# Mutating a nanobody against a Pseudomonas MerR family regulator

The target is a MerR family transcriptional regulator from Pseudomonas.

Target sequence: MLTIGQMARCHGLTTKTLRHYDSIGLFTPALTGQDNGYRYYKPEQIGTLGRIVWLRQLGVGLEEIAGWRTAVRCTVC

Starting nanobody, numbered sequentially rather than by an antibody scheme: EVQLVESGGGVVQPGGSLRLSCVASRIIISLHIMAWYRQTPGNQRDWLATIFRRGSTIYADSVKGRFTVSRDNAKNTVYLQMNSLRPEDTALYYCRDMFFDYWGQGTLVTVSS

Modelled complex:
Amino acid sequence: MLTIGQMARCHGLTTKTLRHYDSIGLFTPALTGQDNGYRYYKPEQIGTLGRIVWLRQLGVGLEEIAGWRTAVRCTVC
Amino acid sequence: EVQLVESGGGVVQPGGSLRLSCVASRIIISLHIMAWYRQTPGNQRDWLATIFRRGSTIYADSVKGRFTVSRDNAKNTVYLQMNSLRPEDTALYYCRDMFFDYWGQGTLVTVSS
């Protein structure tokens, strides 16, 4: 498992940005600790966040990315 | 078609070192998120390490301090330096482009006396 700090730092984002992505359902942690509420991510989520960051760098808005993620995201669910 | 070709596997004694290479074609590795995995027979592929577009790295706890991922952008190559090898490191090692989900065919590492 990876912490929110590790995920944010490695992608060049802030933890505030990742908390915002979670709050709007764009990118959510794999596990929230029951004892501490702390956000944890699986290694498999590295690629997903990388694609979101890439789309943002191309100028794609968060609402548009969220729409595309809903259509594409659920191949594993 | 994107291809990832691993090499540098072999037989090494416990405590030894190996450096694996992953040469990429039809992608520019510095624009992608590249990772190393390994697999033993009958098991899922285990994540080991990732190198990010900006050059930062992260490691699984089982290999932290022993394995180092790096890259040479001029050669379009990702490396895995493996030190202090143990028999439990015996596996088929894979390079992965986590951005597009491409996998190499793997290179075998055997750690045995």

All structures and effects on binding described here are computed, not measured, and may be mistaken.

## M98→D

M98, in the binder's CDR3, rests against target I46 and makes a backbone hydrogen bond to target R51. With aspartate here, predicted affinity falls sharply. No reliable binding pose emerges, probably because a short, charged side chain is a poor partner for hydrophobic I46.

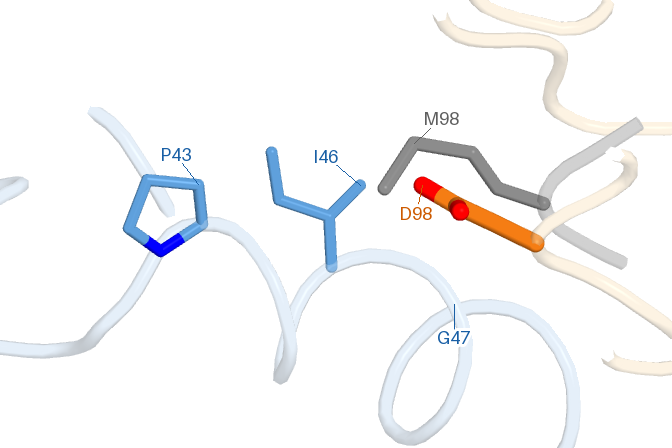
M98→D near target P43, I46 and G47, with the old side chain gray, the new one orange and target residues blue. Only one of the repeated predictions is pictured each time, with dashes for its possible hydrogen bonds; some don't hold up in repeat predictions, and the text doesn't count them.

## I33→L

I33, in CDR1, also touches target I46. Leucine is predicted to be neutral, so the baseline stays. It keeps that contact, and binder I58 picks up target C10. The site apparently accepts either shape of hydrophobic side chain.

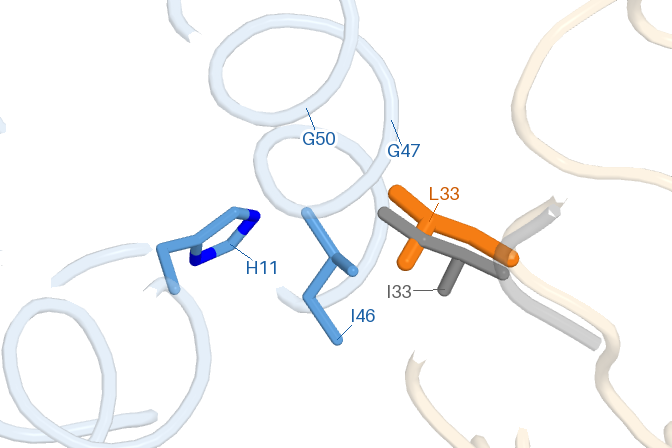
I33→L with target H11, I46, G47 and G50.

## I58→T

In CDR2, I58 lies against target L2 and Q6. The threonine design is a poorer predicted binder. Its placement becomes uncertain, perhaps because a hydroxyl now sits where L2 favors hydrocarbon.

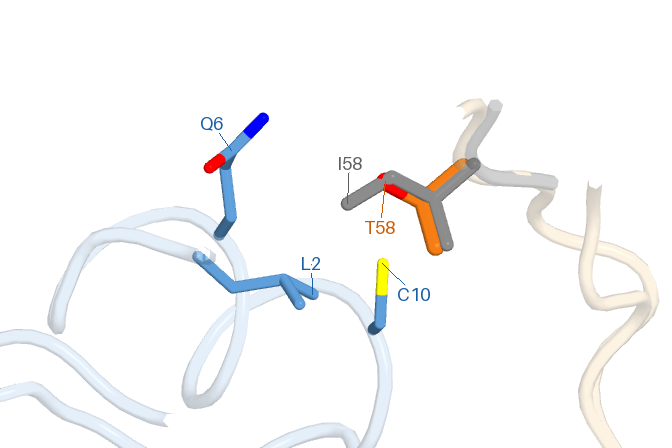
I58→T beside target L2, Q6 and C10.

## T50→R + F52→V

Both residues belong to CDR2: T50 touches target I46, while F52 covers target C10, H11 and I46. Together the mutations are predicted to be very harmful. There is no dependable pose to inspect. Crowding by arginine, loss of the ring, or both could be responsible.

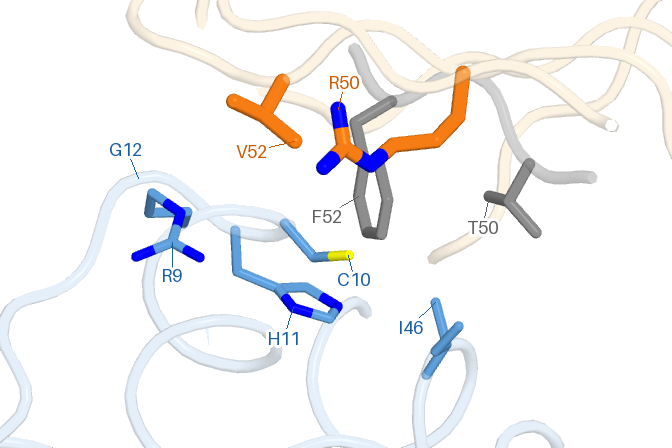
T50→R + F52→V near target R9, C10, H11, G12 and I46.

## F52→S

Here serine alone replaces the ring that covers target C10, H11 and I46. Predicted affinity falls. The model cannot settle on a complex, which suggests that this patch needs more nonpolar surface than serine offers.

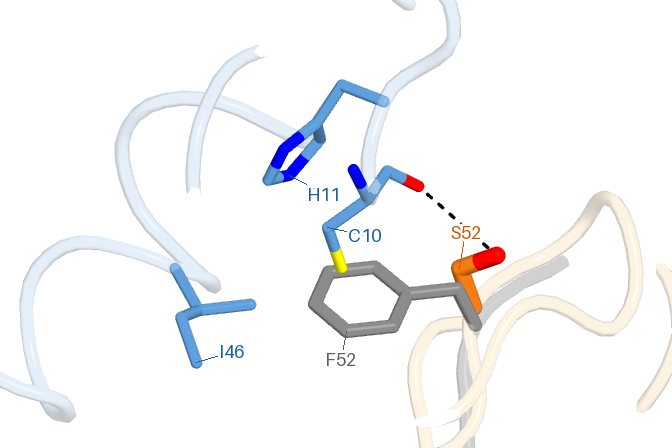
F52→S with target C10, H11 and I46.

## T50→A + R96→E

Binder T50 touches target I46, and R96 in CDR3 forms a salt bridge with target E44. This design is a much poorer predicted binder. Its pose is unreliable. Putting like charges together is a plausible cause, though the smaller residue at 50 may contribute.

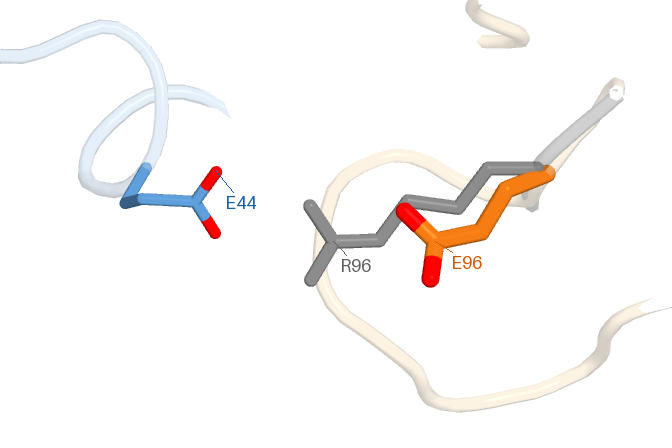
R96→E near target E44, with the variant laid onto the earlier design's pose.

## I33→T

Threonine keeps the branching of binder I33, which contacts target I46, but is smaller and more polar. The mutation is predicted to be deleterious. No convincing complex forms in the model. Since leucine is tolerated, hydrophobic bulk seems to matter more than branching.

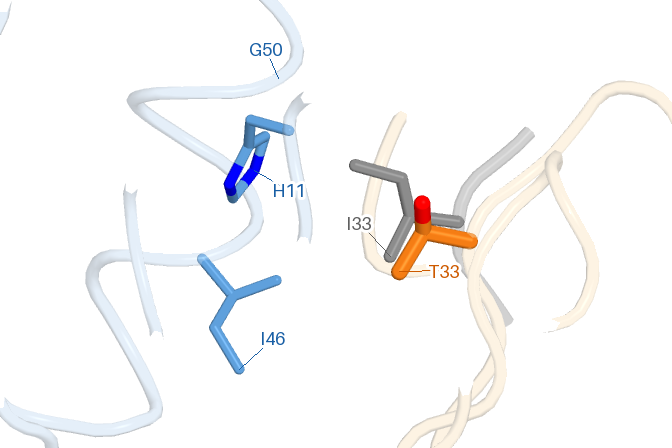
I33→T near target H11, I46 and G50.

## R54→H

R54, in CDR2, only grazes target H11 and G12. Histidine is predicted to be harmless but no improvement, and is not kept. It makes no lasting target contact, so the arginine probably contributes little in this baseline.

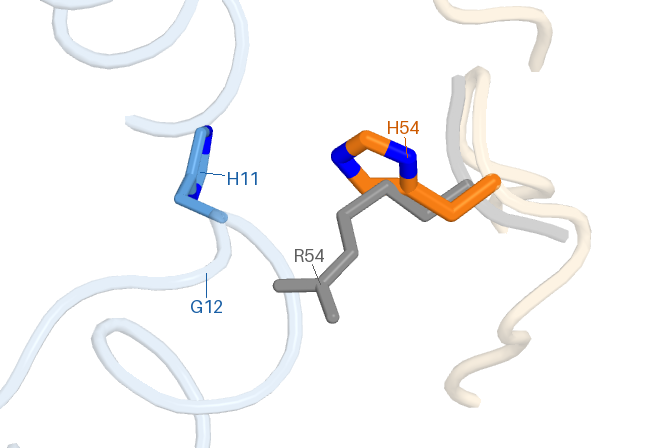
R54→H beside target H11 and G12.

## F99→L

F99, in CDR3, sits against target G50 and W54, and its backbone hydrogen-bonds to target R51. Predicted affinity rises substantially with leucine, and this design becomes the baseline.

L99 keeps those interactions and also packs against R51. Binder F100 now reaches target W54, while binder I33 loses target I46. Glycine leaves the target's helix surface exposed at G50, and a smaller, nonaromatic side chain may settle against it more comfortably.

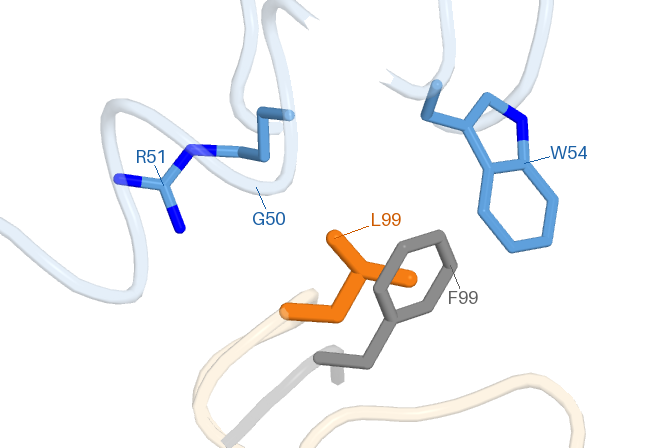
F99→L with target G50, R51 and W54.

## R96→G

Glycine removes the binder side chain that pairs with target E44. The change is predicted to be strongly deleterious. The pose becomes uncertain. Losing the salt bridge is a likely reason, although glycine may also loosen the base of CDR3.

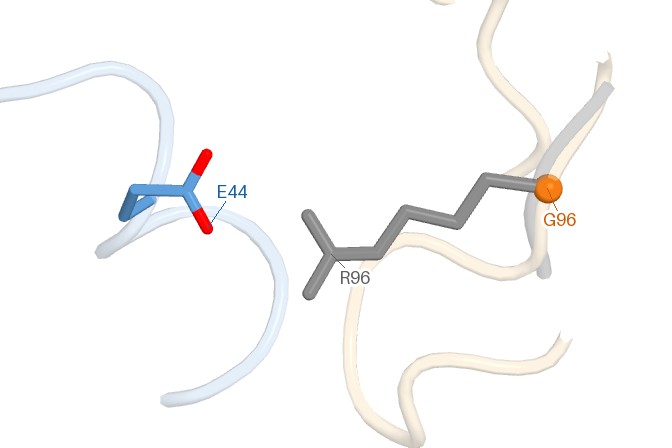
R96→G near target E44, with the variant laid onto the earlier design's pose.

## F52→S + M98→S

Binder F52 covers target C10, H11 and I46, and binder M98 also touches I46. With two serines, predicted affinity falls steeply.

S52 contacts C10 and hydrogen-bonds to its backbone, S98 keeps the backbone bond to target R51, and binder R53 gains target W54. Neither serine reaches I46, however, and the new contacts apparently cannot make up for the lost packing.

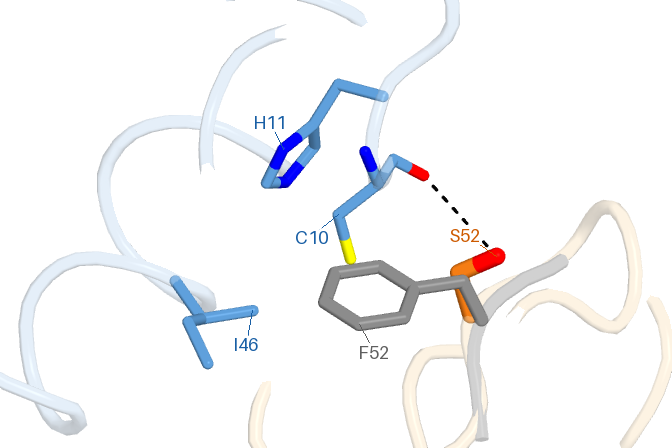
F52→S with target C10, H11 and I46.

## F52→W + S56→D

In CDR2, F52 lies over target C10, H11 and I46, while S56 just brushes C10. The double mutant is a better predicted binder and is the new baseline.

W52 keeps all of that packing and adds a hydrogen bond to H11. D56 packs against C10 and forms a salt bridge with target R9, while binder W47 loses a contact with I46. Either new polar interaction could explain the gain, as the mutations arrive together.

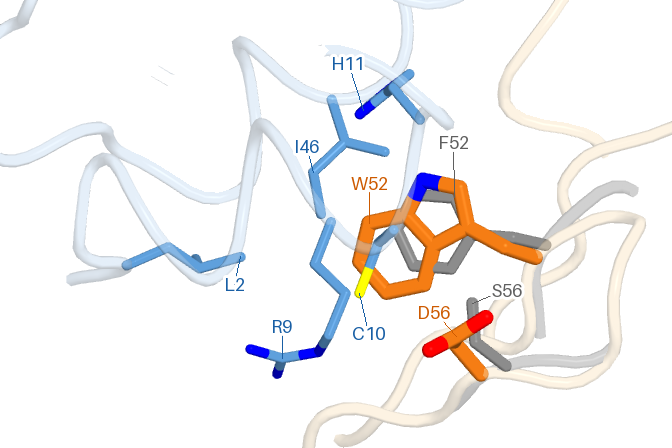
F52→W + S56→D among target L2, R9, C10, H11 and I46.

## D56→G + L99→F

Binder D56 pairs with target R9 and touches C10. In this baseline, binder L99 packs against target G50 and R51. The two mutations are predicted to be highly deleterious.

G56 makes no steady contact, whereas F99 keeps its predecessor's contacts and adds target W54. Phenylalanine has already fared worse than leucine here, so the lost salt bridge need not explain the whole drop.

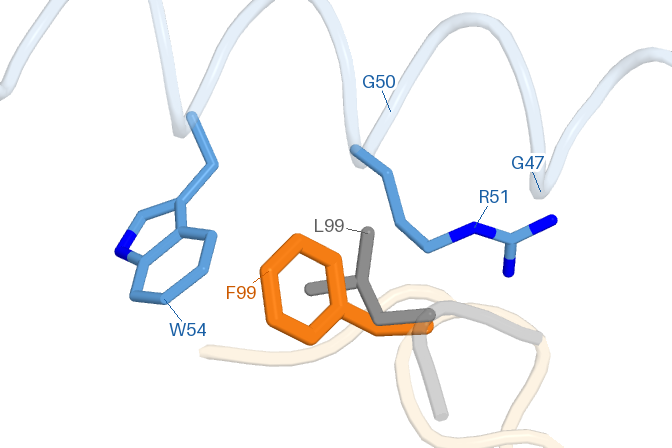
L99→F with target G47, G50, R51 and W54.

## L31→W + T50→P

L31, in CDR1, has no consistent target contact, and binder T50 touches target I46. Predicted affinity falls when both change. W31 only skims target Q57, and P50 still meets I46, so the contacts do not explain the result. Proline may strain the binder's backbone.

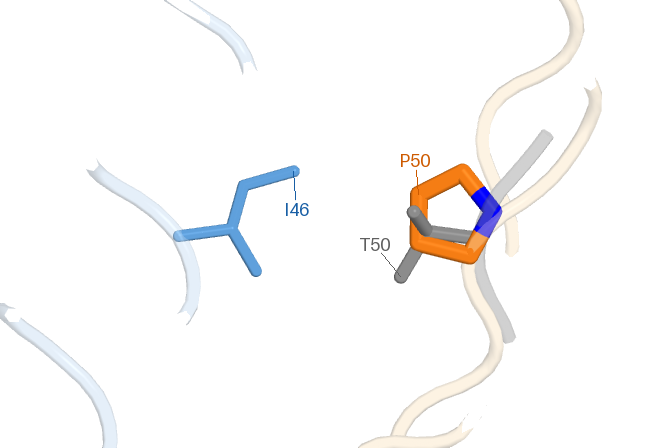
T50→P beside target I46.

## W52→Q

Binder W52 spans target C10, H11 and I46 and hydrogen-bonds to H11. Glutamine makes the design a far poorer predicted binder.

Q52 still touches C10 and hydrogen-bonds to both H11 and the C10 backbone, but it misses I46. Binder D56 loses target R9 and C10, although binder W47 gains target L2 and I46. The ring probably supplies packing that hydrogen bonds cannot replace, and may help position D56.

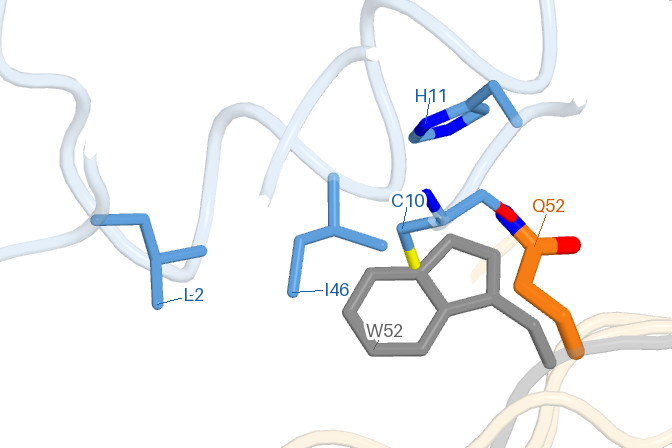
W52→Q with target L2, C10, H11 and I46.

## W52→Y + M98→Y

Tyrosines replace binder W52, which covers target C10, H11 and I46, and binder M98, which touches I46. The combination is predicted to be severely harmful. No trustworthy pose remains. Because phenylalanine and tryptophan both fit at 52, a rigid ring at 98 is a reasonable suspect, but neither tyrosine is tested alone.

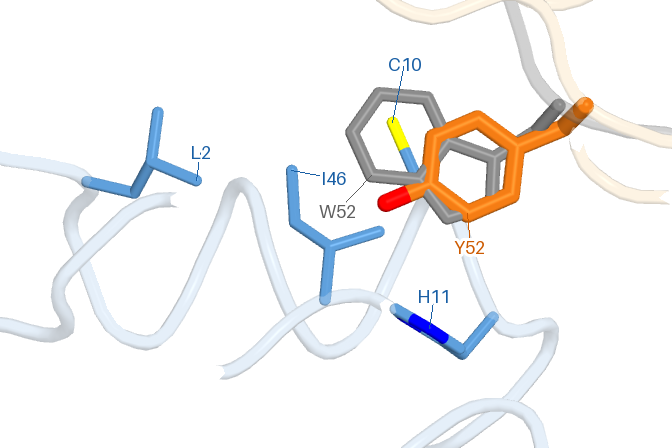
W52→Y near target L2, C10, H11 and I46.

## I58→V

Binder I58 now contacts target L2, Q6 and C10. Predicted affinity is essentially unchanged with valine, and the baseline keeps isoleucine. V58 gives up C10 but holds the other two. Valine is about the size of the earlier threonine, which points to polarity as that design's problem, though the baselines differ.

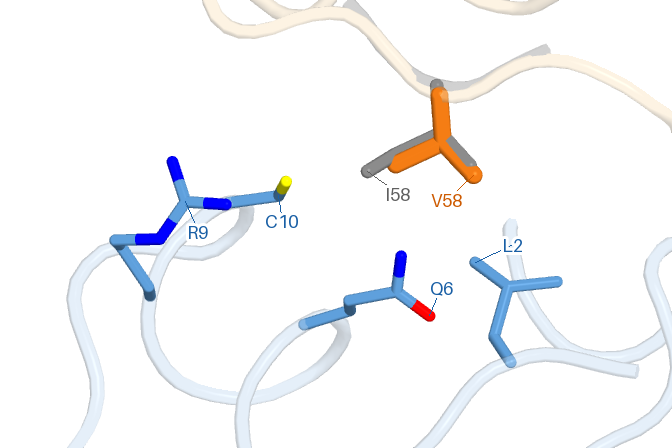
I58→V with target L2, Q6, R9 and C10.

## R53→Q + L99→M

R53, in CDR2, hydrogen-bonds to target Q57. Binder L99 packs against target G50 and R51, with a backbone hydrogen bond to R51. This pair is predicted to be beneficial and is carried forward.

Q53 has no steady contact, and binder M98 loses its backbone bond to R51. M99 keeps its own bond and packs against G50 and target W54. Flexible methionine may fit this surface well, but the contacts give no clear explanation, and neither mutation can take the credit alone.

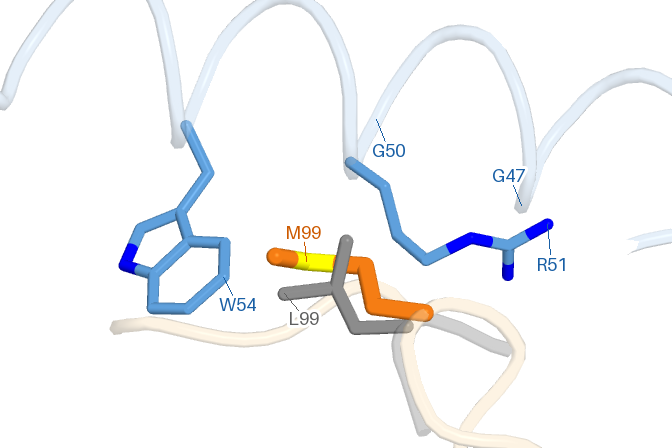
L99→M with target G47, G50, R51 and W54.

## The resulting nanobody

The best design overall carries F52→W + R53→Q + S56→D + F99→M. It is a much better predicted binder than the start, and its interface is modelled with confidence.

Final sequence: EVQLVESGGGVVQPGGSLRLSCVASRIIISLHIMAWYRQTPGNQRDWLATIWQRGDTIYADSVKGRFTVSRDNAKNTVYLQMNSLRPEDTALYYCRDMMFDYWGQGTLVTVSS

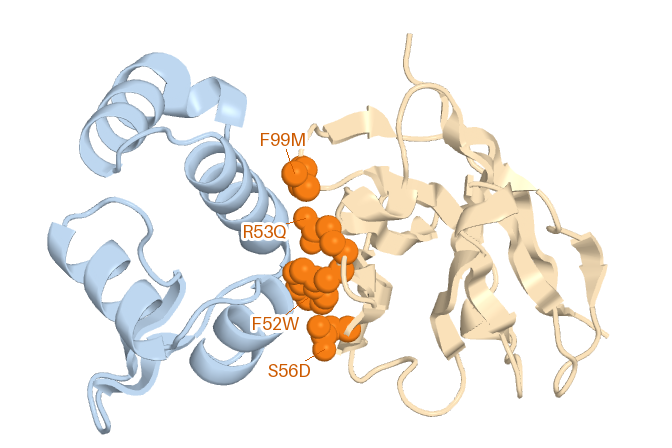
The whole final complex, with the target pale blue, the binder pale orange and side chains that differ from the start as orange spheres.

## What the target wants from a binder

The predictions favor hydrophobic cover for target I46, supplied by binder I33, T50, W52 and M98. Position 52 does best with a large ring, phenylalanine or tryptophan, that also spans target C10 and H11. Position 33 accepts isoleucine or leucine. Position 58, against target L2 and Q6, accepts isoleucine or valine.

Over target G50 and W54, the predictions favor leucine or methionine at binder position 99 rather than phenylalanine, with the backbone bonded to target R51 and binder F100 alongside W54.

Charge appears most useful where it has a partner. Binder D56 pairs with target R9, although its benefit is never isolated. Binder R96 is worth keeping, since both designs that replace it fare much worse, even though its salt bridge to target E44 is not among the final design's contacts.

The predictions argue against threonine at 33 or 58, serine or glutamine at 52, and aspartate at 98. Above all, avoid trading hydrophobic packing around target I46 for extra hydrogen bonds.